# Side-chain swaps in an antibody against the CHROMATIN REMODELING 5 chromo domain

The target is the chromo domain of Arabidopsis thaliana CHROMATIN REMODELING 5: DVIEKVLWHQLKGMGEDVQTNNKSTVPVLVSQLFDTEPDWNEMEFLIKWKGQSHLHCQWKTLSDLQNLSGFKKVLNYTKK

The starting antibody Fv, with VH and VL each numbered sequentially: VH: QVQLVQSGAEVKKPGASVKVSCKASGYTFTTSAMNWMRQAPGQGLEWMGWIFPIDGVIKYADKFQGRVTFTLDTSISTAYMELSRLRSDDTAVYYCARTGPGDDHALGYWGQGTLVTVSS VL: DVVMTQSPLSLPVTLGQPASISCRSSQSLLYSDGTYYLHWYLQKPGQSPQLLIYKASNRASGVPDRFSGSGSGTDFTLKISRVEAEDVGVYYCMQSVDAVPTFGQGTKLEIK

A model of the two together, with the target as the first chain:
Amino acid sequence: DVIEKVLWHQLKGMGEDVQTNNKSTVPVLVSQLFDTEPDWNEMEFLIKWKGQSHLHCQWKTLSDLQNLSGFKKVLNYTKK
Amino acid sequence: QVQLVQSGAEVKKPGASVKVSCKASGYTFTTSAMNWMRQAPGQGLEWMGWIFPIDGVIKYADKFQGRVTFTLDTSISTAYMELSRLRSDDTAVYYCARTGPGDDHALGYWGQGTLVTVSS
Amino acid sequence: DVVMTQSPLSLPVTLGQPASISCRSSQSLLYSDGTYYLHWYLQKPGQSPQLLIYKASNRASGVPDRFSGSGSGTDFTLKISRVEAEDVGVYYCMQSVDAVPTFGQGTKLEIK
């Protein structure tokens, strides 16, 4: 699989909608309060794959992505 | 809870347009495709297209290309489907549905449906 | 477009008896991740469709275990081990293996 584009990021496990019943209170991330860089190792990234439709985008971690073609695009995304 | 709430029923004359809204809550609106389907009375489900809100990429079903337009207002987590040059055979219940859960790409969450009636 | 063909289109069933619905596709539904992007929905009378089974065999949250899905390639089956009155409605299969999802024609399940 070849990485075409990183569309978004979120905390690991937040892409699982199934059991977020709005009763959960999640503390505001420290990076949001102090405008600091996210801990990218705790993030998952929404990946658009080369040759695949947007319908087939997937949430992946750095560990999932680090050896794939196009990983530089993930690194570039984290610099923004 | 994931919820999709659609606008109310519409009665239109042939040649008019209709715009159906779909307000989303309980999830991150921008990261999941929003699909539109319709169902004529007594008939099966027909896919009309999807829009991916984060970058605005759209796929329309060939049958509706040129008559249907998908738009968004991300500030209120709302998707819109507009169908123009209405005909009597456009009478149907129109549904929005979000892909999911997760990366399975099924249609896991559906709106309640919007009846659009086209009559002279 | 991938053509989805359901059979039967009408399925009268005695309460408590098993039911089986077939869905056949015009091409393989195997995606590059090794799974089948074939999903099953139930539309109860007067309601929106609801997801029953995703990726051929996975039950959606809250779906009773009397519903099961199986199949591979181009041939898929939805089974209900013991039909209950609440199972009445129209069953649809849908593929999402590519950018253009398509539905089967529907199978109307009725209690006879």
């Amino acid at each position: 699989d070849v990485i075409e584009k990183v569309l978004w990021h979120q905390l690991k496990g937040m892409g699982e909608d199934v059991q977020t019943n709005n009763k959960s209170t999640v503390p505001v991330l420290v990076s949001q309060l102090f405008d600091t860089e996210p801990d990218w190792n705790e993030m998952e990234f929404l990946i658009k794959w080369k040759g695949q439709s947007h319908l087939h985008c997937q949430w992946k971690t750095l560990s999932d992505l680090q050896n794939l073609s196009g990983f530089k695009k993930v690194l570039n995304y984290t610099k923004k | 809870q994931v919820q999709l709430v659609q606008s109310g029923a519409e009665v239109k004359k042939p040649g008019a347009s209709v715009k159906v809204s779909c307000k989303a809550s309980g999830y991150t609106f921008t990261t999941s495709a929003m699909n539109w389907m319709r169902q004529a009375p007594g008939q099966g489900l027909e896919w009309m297209g999807w829009i991916f809100p984060i970058d605005g990429v759209i796929k329309y079903a060939d049958k509706f290309q040129g008559r249907v337009t998908f738009t968004l207002d991300t500030s209120i987590s709302t998707a819109y489907m507009e169908l123009s040059r209405l005909r009597s055979d456009d009478t149907a219940v129109y549904y929005c549905a979000r892909t999911g859960p997760g990366d399975d790409h099924a249609l896991g969450y559906w709106g309640q449906g919007t009846l659009v009636t086209v009559s002279s | 477009d991938v053509v989805m063909t359901q059979s039967p289109l009408s399925l009268p069933v005695t309460l408590g008896q098993p039911a089986s619905i077939s869905c056949r596709s015009s091409q393989s539904l195997l995606y590059s991740d090794g799974t089948y992007y074939l999903h099953w929905y139930l539309q109860k009378p007067g309601q929106s469709p609801q997801l029953l089974i995703y990726k051929a065999s996975n039950r959606a949250s809250g779906v009773p275990d009397r519903f099961s899905g199986s199949g591979s390639g181009t041939d898929f089956t939805l089974k209900i081990s013991r039909v209950e009155a609440e199972d009445v409605g129209v069953y649809y299969c849908m593929q999402s293996v590519d950018a253009v999802p398509t539905f089967g024609q529907g199978t109307k399940l009725e209690i006879k």

Every structure here, and every verdict on whether a swap helps, hurts or preserves binding, is computed rather than measured.

## Variant 1: VH Gly101, VL Ser98

Glycine in place of VH Pro101 and serine in place of VL Asp98 leave the modelled interaction about the same. VH Gly101 and Gly102 gain backbone hydrogen bonds with target Glu16, but VL Tyr31 loses its bond to target Gln52. The starting design remains the parent, the best design so far.

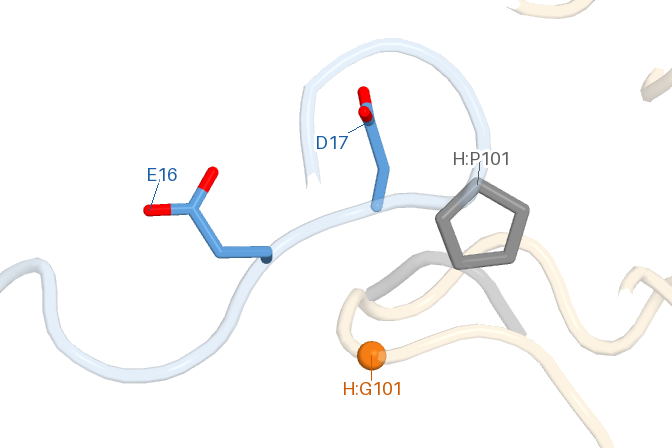
Glycine in place of VH Pro101 near target Glu16 and Asp17, with the parent overlaid on the new pose (old side chain gray, new orange, target blue). Each close-up shows one of several predicted models, with close polar atoms joined by dashes; the description keeps to bonds found in a majority of the models.

## Variant 2: VH Lys50 and Tyr57, VL Leu96

With lysine in place of VH Trp50, tyrosine in place of VH Val57 and leucine in place of VL Ser96, predicted binding hardly changes. The old residues meet the target's His54–His56 loop, but the new pose is too uncertain to show what replaces those contacts. The parent stays.

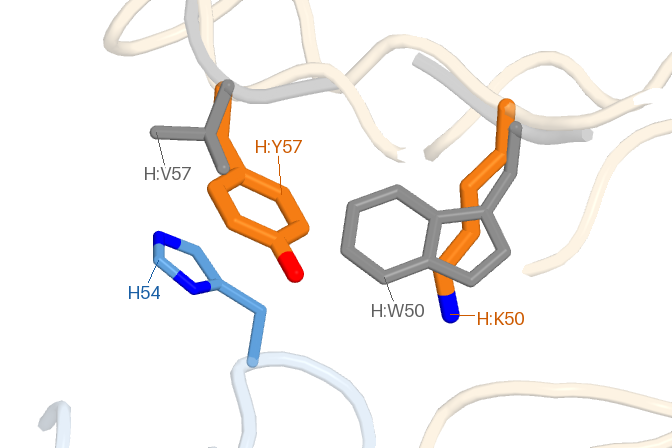
VH Lys50 and Tyr57 beside target His54, with the parent overlaid on the new pose.

## Variant 3: VH Leu54, Asn103 and Asp108

Leucine in place of VH Ile54, asparagine in place of VH Asp103 and aspartate in place of VH Gly108 make the modelled interaction slightly stronger. In CDR-H2, leucine covers target Leu7 and Trp8 as isoleucine did, while the two CDR-H3 positions make little or no contact. Gains appear elsewhere, including a hydrogen bond from VL Ser32 to target Asp1, so the benefit may be indirect. All three swaps carry forward.

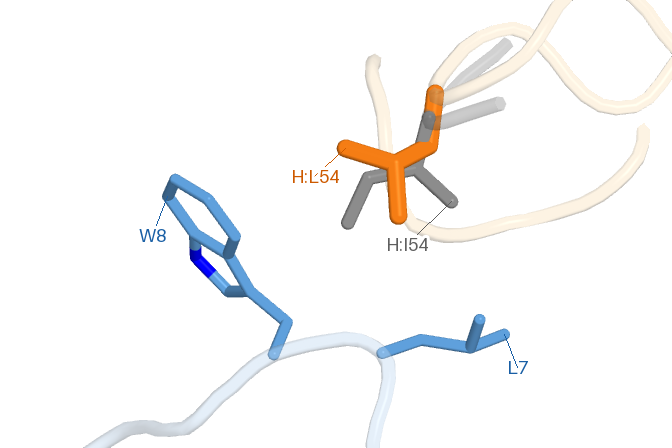
Leucine in place of VH Ile54, with target Leu7 and Trp8.

## Variant 4: VH His33 and Glu55

Histidine goes in place of VH Ala33 and glutamate in place of VH Asp55, and the modelled interaction weakens. In the parent, the alanine grazes target Leu55 and the aspartate hydrogen-bonds to target His54. No reliable pose explains the loss, and the pair is dropped.

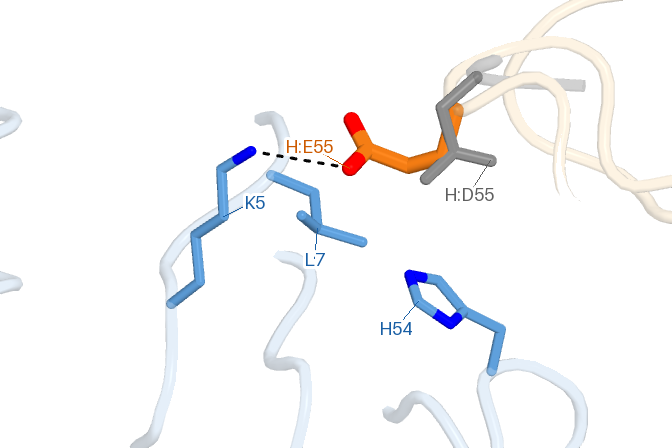
Glutamate in place of VH Asp55, with target Lys5, Leu7 and His54.

## Variant 5: VH Ile30 and Ile105

Isoleucine in place of both VH Thr30 and VH His105 strengthens the modelled interaction a little. In CDR-H1, VH Ile30 reaches target Trp8, where threonine had no steady contact. VH Ile105 gives up histidine's hydrogen bonds to the target backbone and rests against target Leu55 and His56. Added nonpolar contact plausibly outweighs the lost bonds. This becomes the parent.

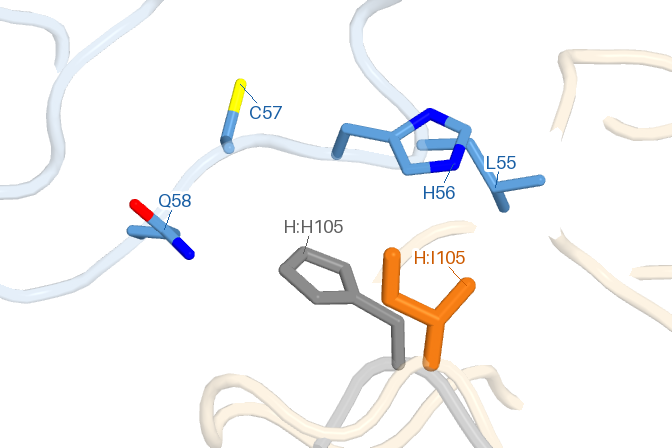
Isoleucine in place of VH His105, with target Leu55 through Gln58.

## Variant 6: VH Phe30 and Trp102

Phenylalanine in place of VH Ile30, with tryptophan in place of VH Gly102, gives a weaker modelled interaction. The isoleucine lies against target Trp8, and the glycine skims target Gly15, Cys57 and Trp59. Large rings may crowd these spots, though the pose is uncertain. Neither is kept.

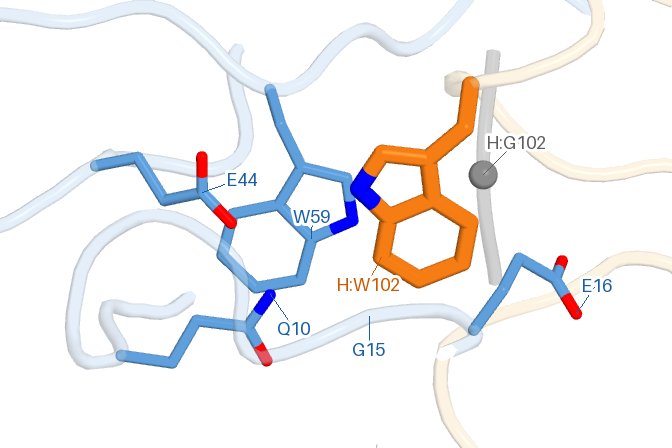
Tryptophan in place of VH Gly102, with target Gly15, Glu16 and Trp59.

## Variant 7: VH Leu105, VL Thr96

With leucine in place of VH Ile105 and threonine in place of VL Ser96, the modelled interaction holds steady. Leucine keeps contact with target His56 but loses target Leu55, while threonine preserves the backbone hydrogen bond to that histidine. The pose shifts, bringing the start of VH against target Gln19 and Asn22, perhaps in compensation. The parent stands.

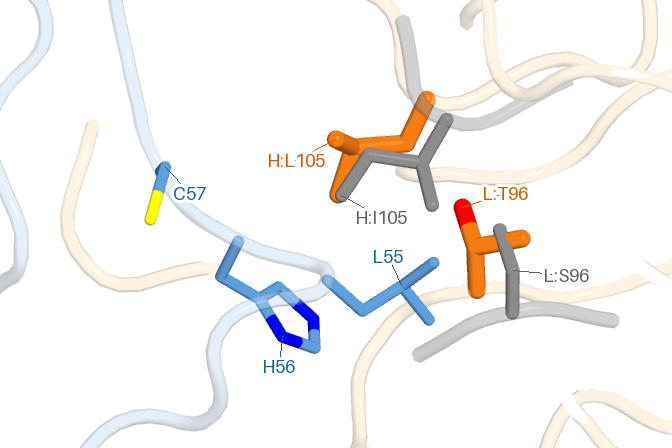
The swaps to VH Leu105 and VL Thr96, with target Leu55, His56 and Cys57.

## Variant 8: VH Asn52 and Tyr101, VL Ala97

Asparagine in place of VH Phe52, tyrosine in place of VH Pro101 and alanine in place of VL Val97 weaken the modelled interaction sharply. Losing the phenyl ring that covers target Leu7 and His54 is a plausible cause, but three swaps and no dependable pose leave the blame unassigned. All are discarded.

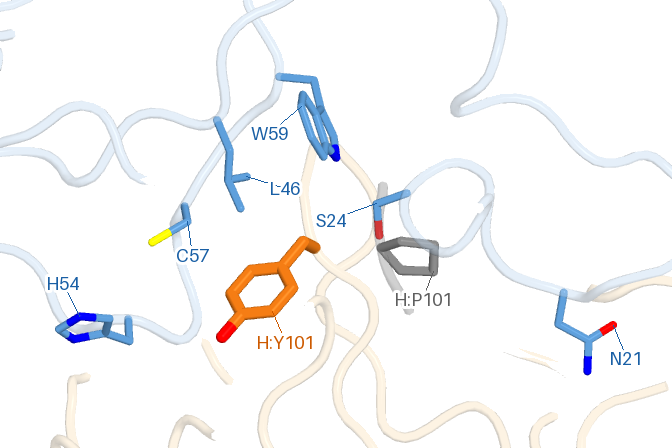
Tyrosine in place of VH Pro101, with target residues including Cys57 and Trp59.

## Variant 9: VL His61 and Trp101

Histidine in place of VL Ser61 and tryptophan in place of VL Pro101 lower predicted binding. The serine touches target Gln19, and the CDR-L3 proline sits against target Leu55. Bulkier residues may fit poorly, but the pose is too doubtful to tell. The parent is retained.

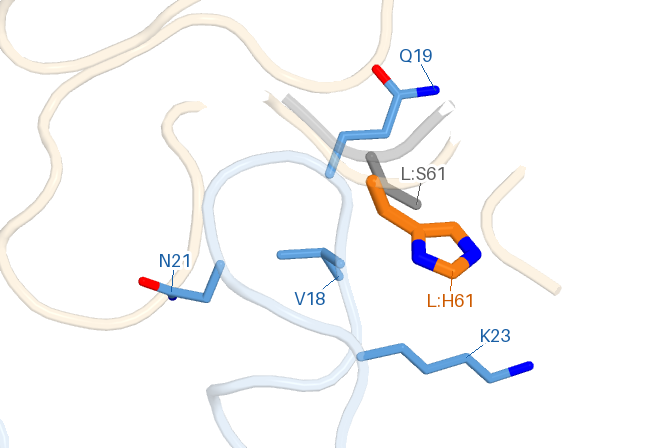
Histidine in place of VL Ser61, with target Val18, Gln19, Asn21 and Lys23.

## Variant 10: VH Ile103 and Leu105

Given isoleucine in place of VH Asn103 and leucine in place of VH Ile105, the modelled interaction gets weaker. The parent's asparagine now contacts target Gln58 and hydrogen-bonds to the backbone of target Trp59, a bond isoleucine's side chain cannot make. Since variant 7 tolerates the leucine, suspicion falls on the lost amide, though no clear pose confirms it. Both swaps are dropped.

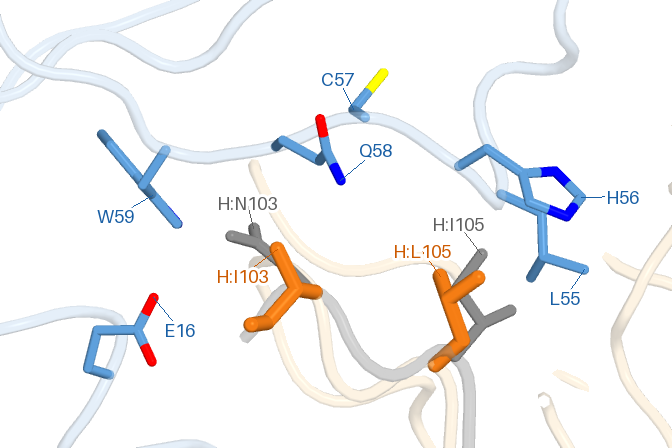
The swaps to VH Ile103 and Leu105, with target Leu55 through Trp59.

## Variant 11: VH Asn57, VL Met37 and Leu98

Asparagine in place of VH Val57, methionine in place of VL Tyr37 and leucine in place of VL Asp98 make little difference to predicted binding. Asparagine adds a hydrogen bond to target His54, while methionine loses tyrosine's contact with target His56. Gains and losses seem to cancel as the pose shifts, and the parent stays.

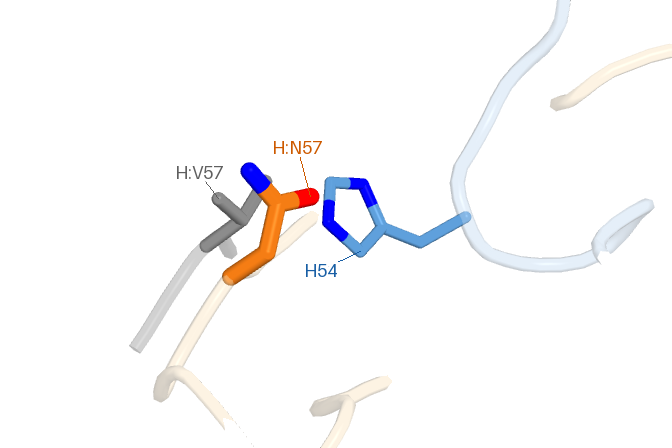
Asparagine in place of VH Val57, with target His54.

## Variant 12: VL Gln31 and Leu61

With glutamine in place of VL Tyr31 and leucine in place of VL Ser61, the modelled interaction is essentially unchanged. Glutamine only brushes target Gln52 and His56, which tyrosine engaged. In a shifted pose, leucine meets target Gln19 and Thr20, and VH Arg98 forms a salt bridge with target Asp17, possibly making up the difference. Neither swap is adopted.

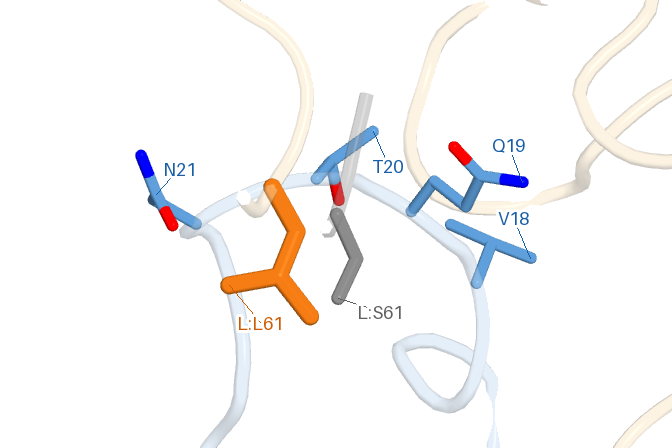
Leucine in place of VL Ser61, with target Val18 through Asn21.

## Variant 13: VH Val50, Thr98 and Asn101

Valine in place of VH Trp50, threonine in place of VH Arg98 and asparagine in place of VH Pro101 weaken the modelled interaction. The tryptophan spans target Ser53 to Leu55, probably beyond valine's reach. Yet variant 2 tolerates a long lysine there, and this pose is unreliable, so the cause remains open. The parent stands.

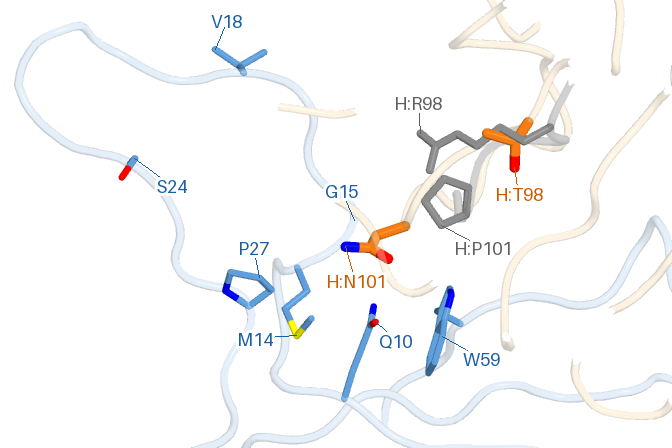
The swaps to VH Asn101 and Thr98, with target residues including Gly15, Val18 and Trp59.

## Variant 14: VH Ile31 and Glu55

Isoleucine goes in place of VH Thr31 and glutamate in place of VH Asp55, and the modelled interaction gets stronger. Isoleucine meets target Trp8, Leu46 and Trp59 as threonine did, likely suiting this greasy patch better. Glutamate, one carbon longer than aspartate, keeps the hydrogen bond to target His54 while adding a salt bridge with target Lys5 and contact with target Leu7. Both carry forward, although the same glutamate is part of a losing pair in variant 4, so context appears to matter.

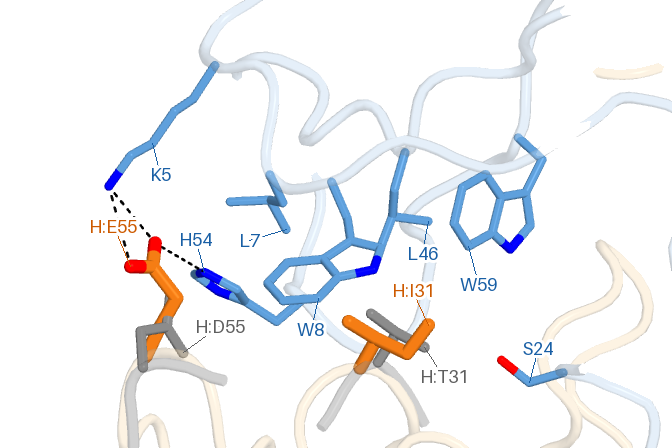
The swaps to VH Ile31 and Glu55, with target Lys5, Leu7, Trp8, Leu46, His54 and Trp59.

## Variant 15: VH His33 and Gly101

Histidine in place of VH Ala33 and glycine in place of VH Pro101 leave predicted binding level. Histidine hydrogen-bonds to the backbone of target His54, but VH Glu55 loses its bond to that residue. CDR-H3 likewise trades a bond to target Trp59 for one to target Glu16. The parent is unchanged.

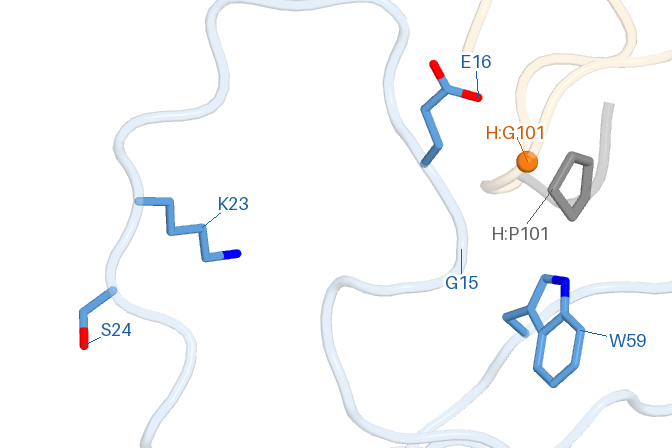
Glycine in place of VH Pro101, with target Gly15, Glu16 and Trp59.

## Variant 16: VH Gly101, VL Thr96

Glycine in place of VH Pro101, now with threonine in place of VL Ser96, strengthens the modelled interaction. Both keep their predecessors' backbone hydrogen bonds, to target Trp59 and His56 respectively, so the contacts do not explain the gain. Each swap also appears in neutral variants, and credit goes to the pair, which enters the parent.

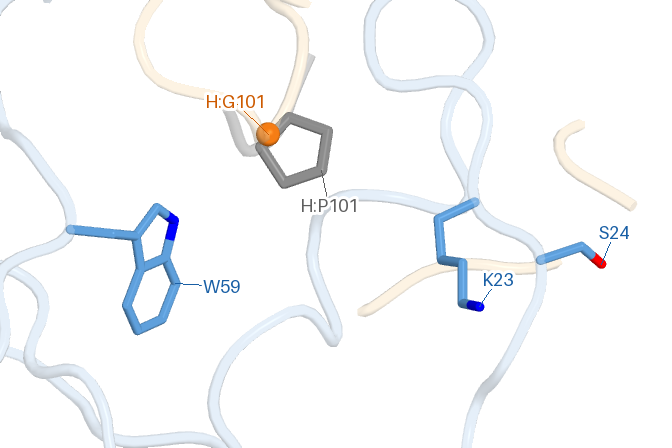
Glycine in place of VH Pro101, with target Lys23, Ser24 and Trp59.

## Variant 17: VH Ser104, VL Asn36

Serine in place of VH Asp104 and asparagine in place of VL Tyr36 barely alter the modelled interaction. Neither position holds the target before or after. The pose moves, pairing VH Arg98 with target Glu16 but breaking the bond from VH Gly101 to target Trp59. The swaps are left behind.

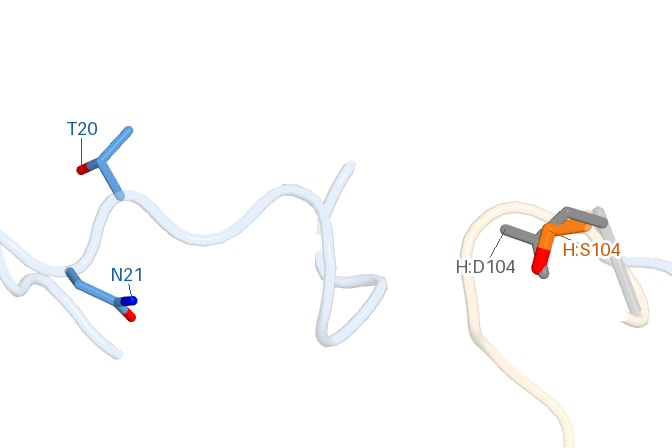
Serine in place of VH Asp104, with target Thr20 and Asn21.

## Variant 18: VH Leu31, VL His31

With leucine in place of VH Ile31 and histidine in place of VL Tyr31, predicted binding stays much the same. Leucine loses target Leu46, and histidine retains only the hydrogen bond to target Gln52. A shifted pose adds contacts with target Gln19 and Asn21, which may compensate. The parent stays.

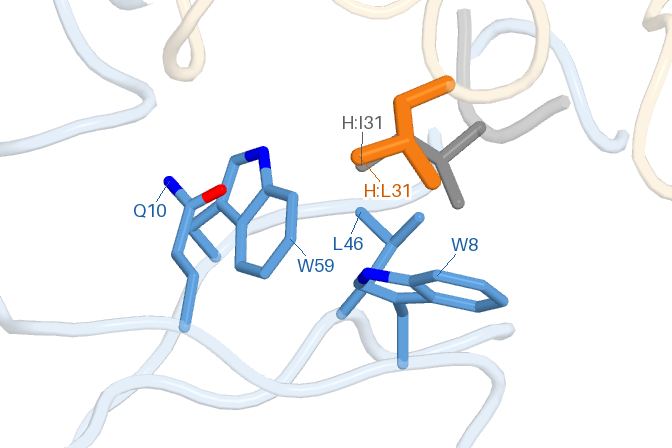
Leucine in place of VH Ile31, with target Trp8, Gln10, Leu46 and Trp59.

## What this target wants from a binder

The best design overall is variant 16: VH: QVQLVQSGAEVKKPGASVKVSCKASGYTFIISAMNWMRQAPGQGLEWMGWIFPLEGVIKYADKFQGRVTFTLDTSISTAYMELSRLRSDDTAVYYCARTGGGNDIALDYWGQGTLVTVSS VL: DVVMTQSPLSLPVTLGQPASISCRSSQSLLYSDGTYYLHWYLQKPGQSPQLLIYKASNRASGVPDRFSGSGSGTDFTLKISRVEAEDVGVYYCMQTVDAVPTFGQGTKLEIK

It carries VH Ile30, Ile31, Leu54, Glu55, Gly101, Asn103, Ile105 and Asp108, plus VL Thr96. Its modelled interaction is far stronger than the starting design's, and its interface is predicted with moderate confidence.

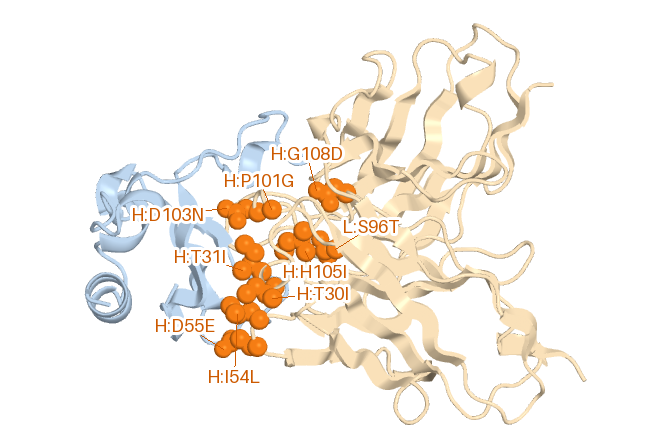
The final complex, with the target pale blue, the binder pale orange and side chains changed from the start as orange spheres.

The predictions favor nonpolar cover for target Leu7, Trp8, Leu46 and Trp59, supplied by aliphatic side chains at VH 30, 31 and 54 and phenylalanine at VH 52. Beside that patch, they favor an acid at VH 55 long enough to reach target Lys5.

Along the target's Gln52–His56 loop, the favored design packs with VH Trp50, Val57 and Ile105 and VL Tyr31 and Pro101, while the backbone at VL 96 and 97 bonds to target His56. Near target Trp59, it uses a small glycine at VH 101 and a hydrogen-bonding asparagine at VH 103.

The predictions argue against combinations that remove the VH Phe52 ring, make VH 103 nonpolar, or put large aromatics at VH 101, VH 102 or VL 101. Because every variant combines swaps, these preferences for single positions remain inferences.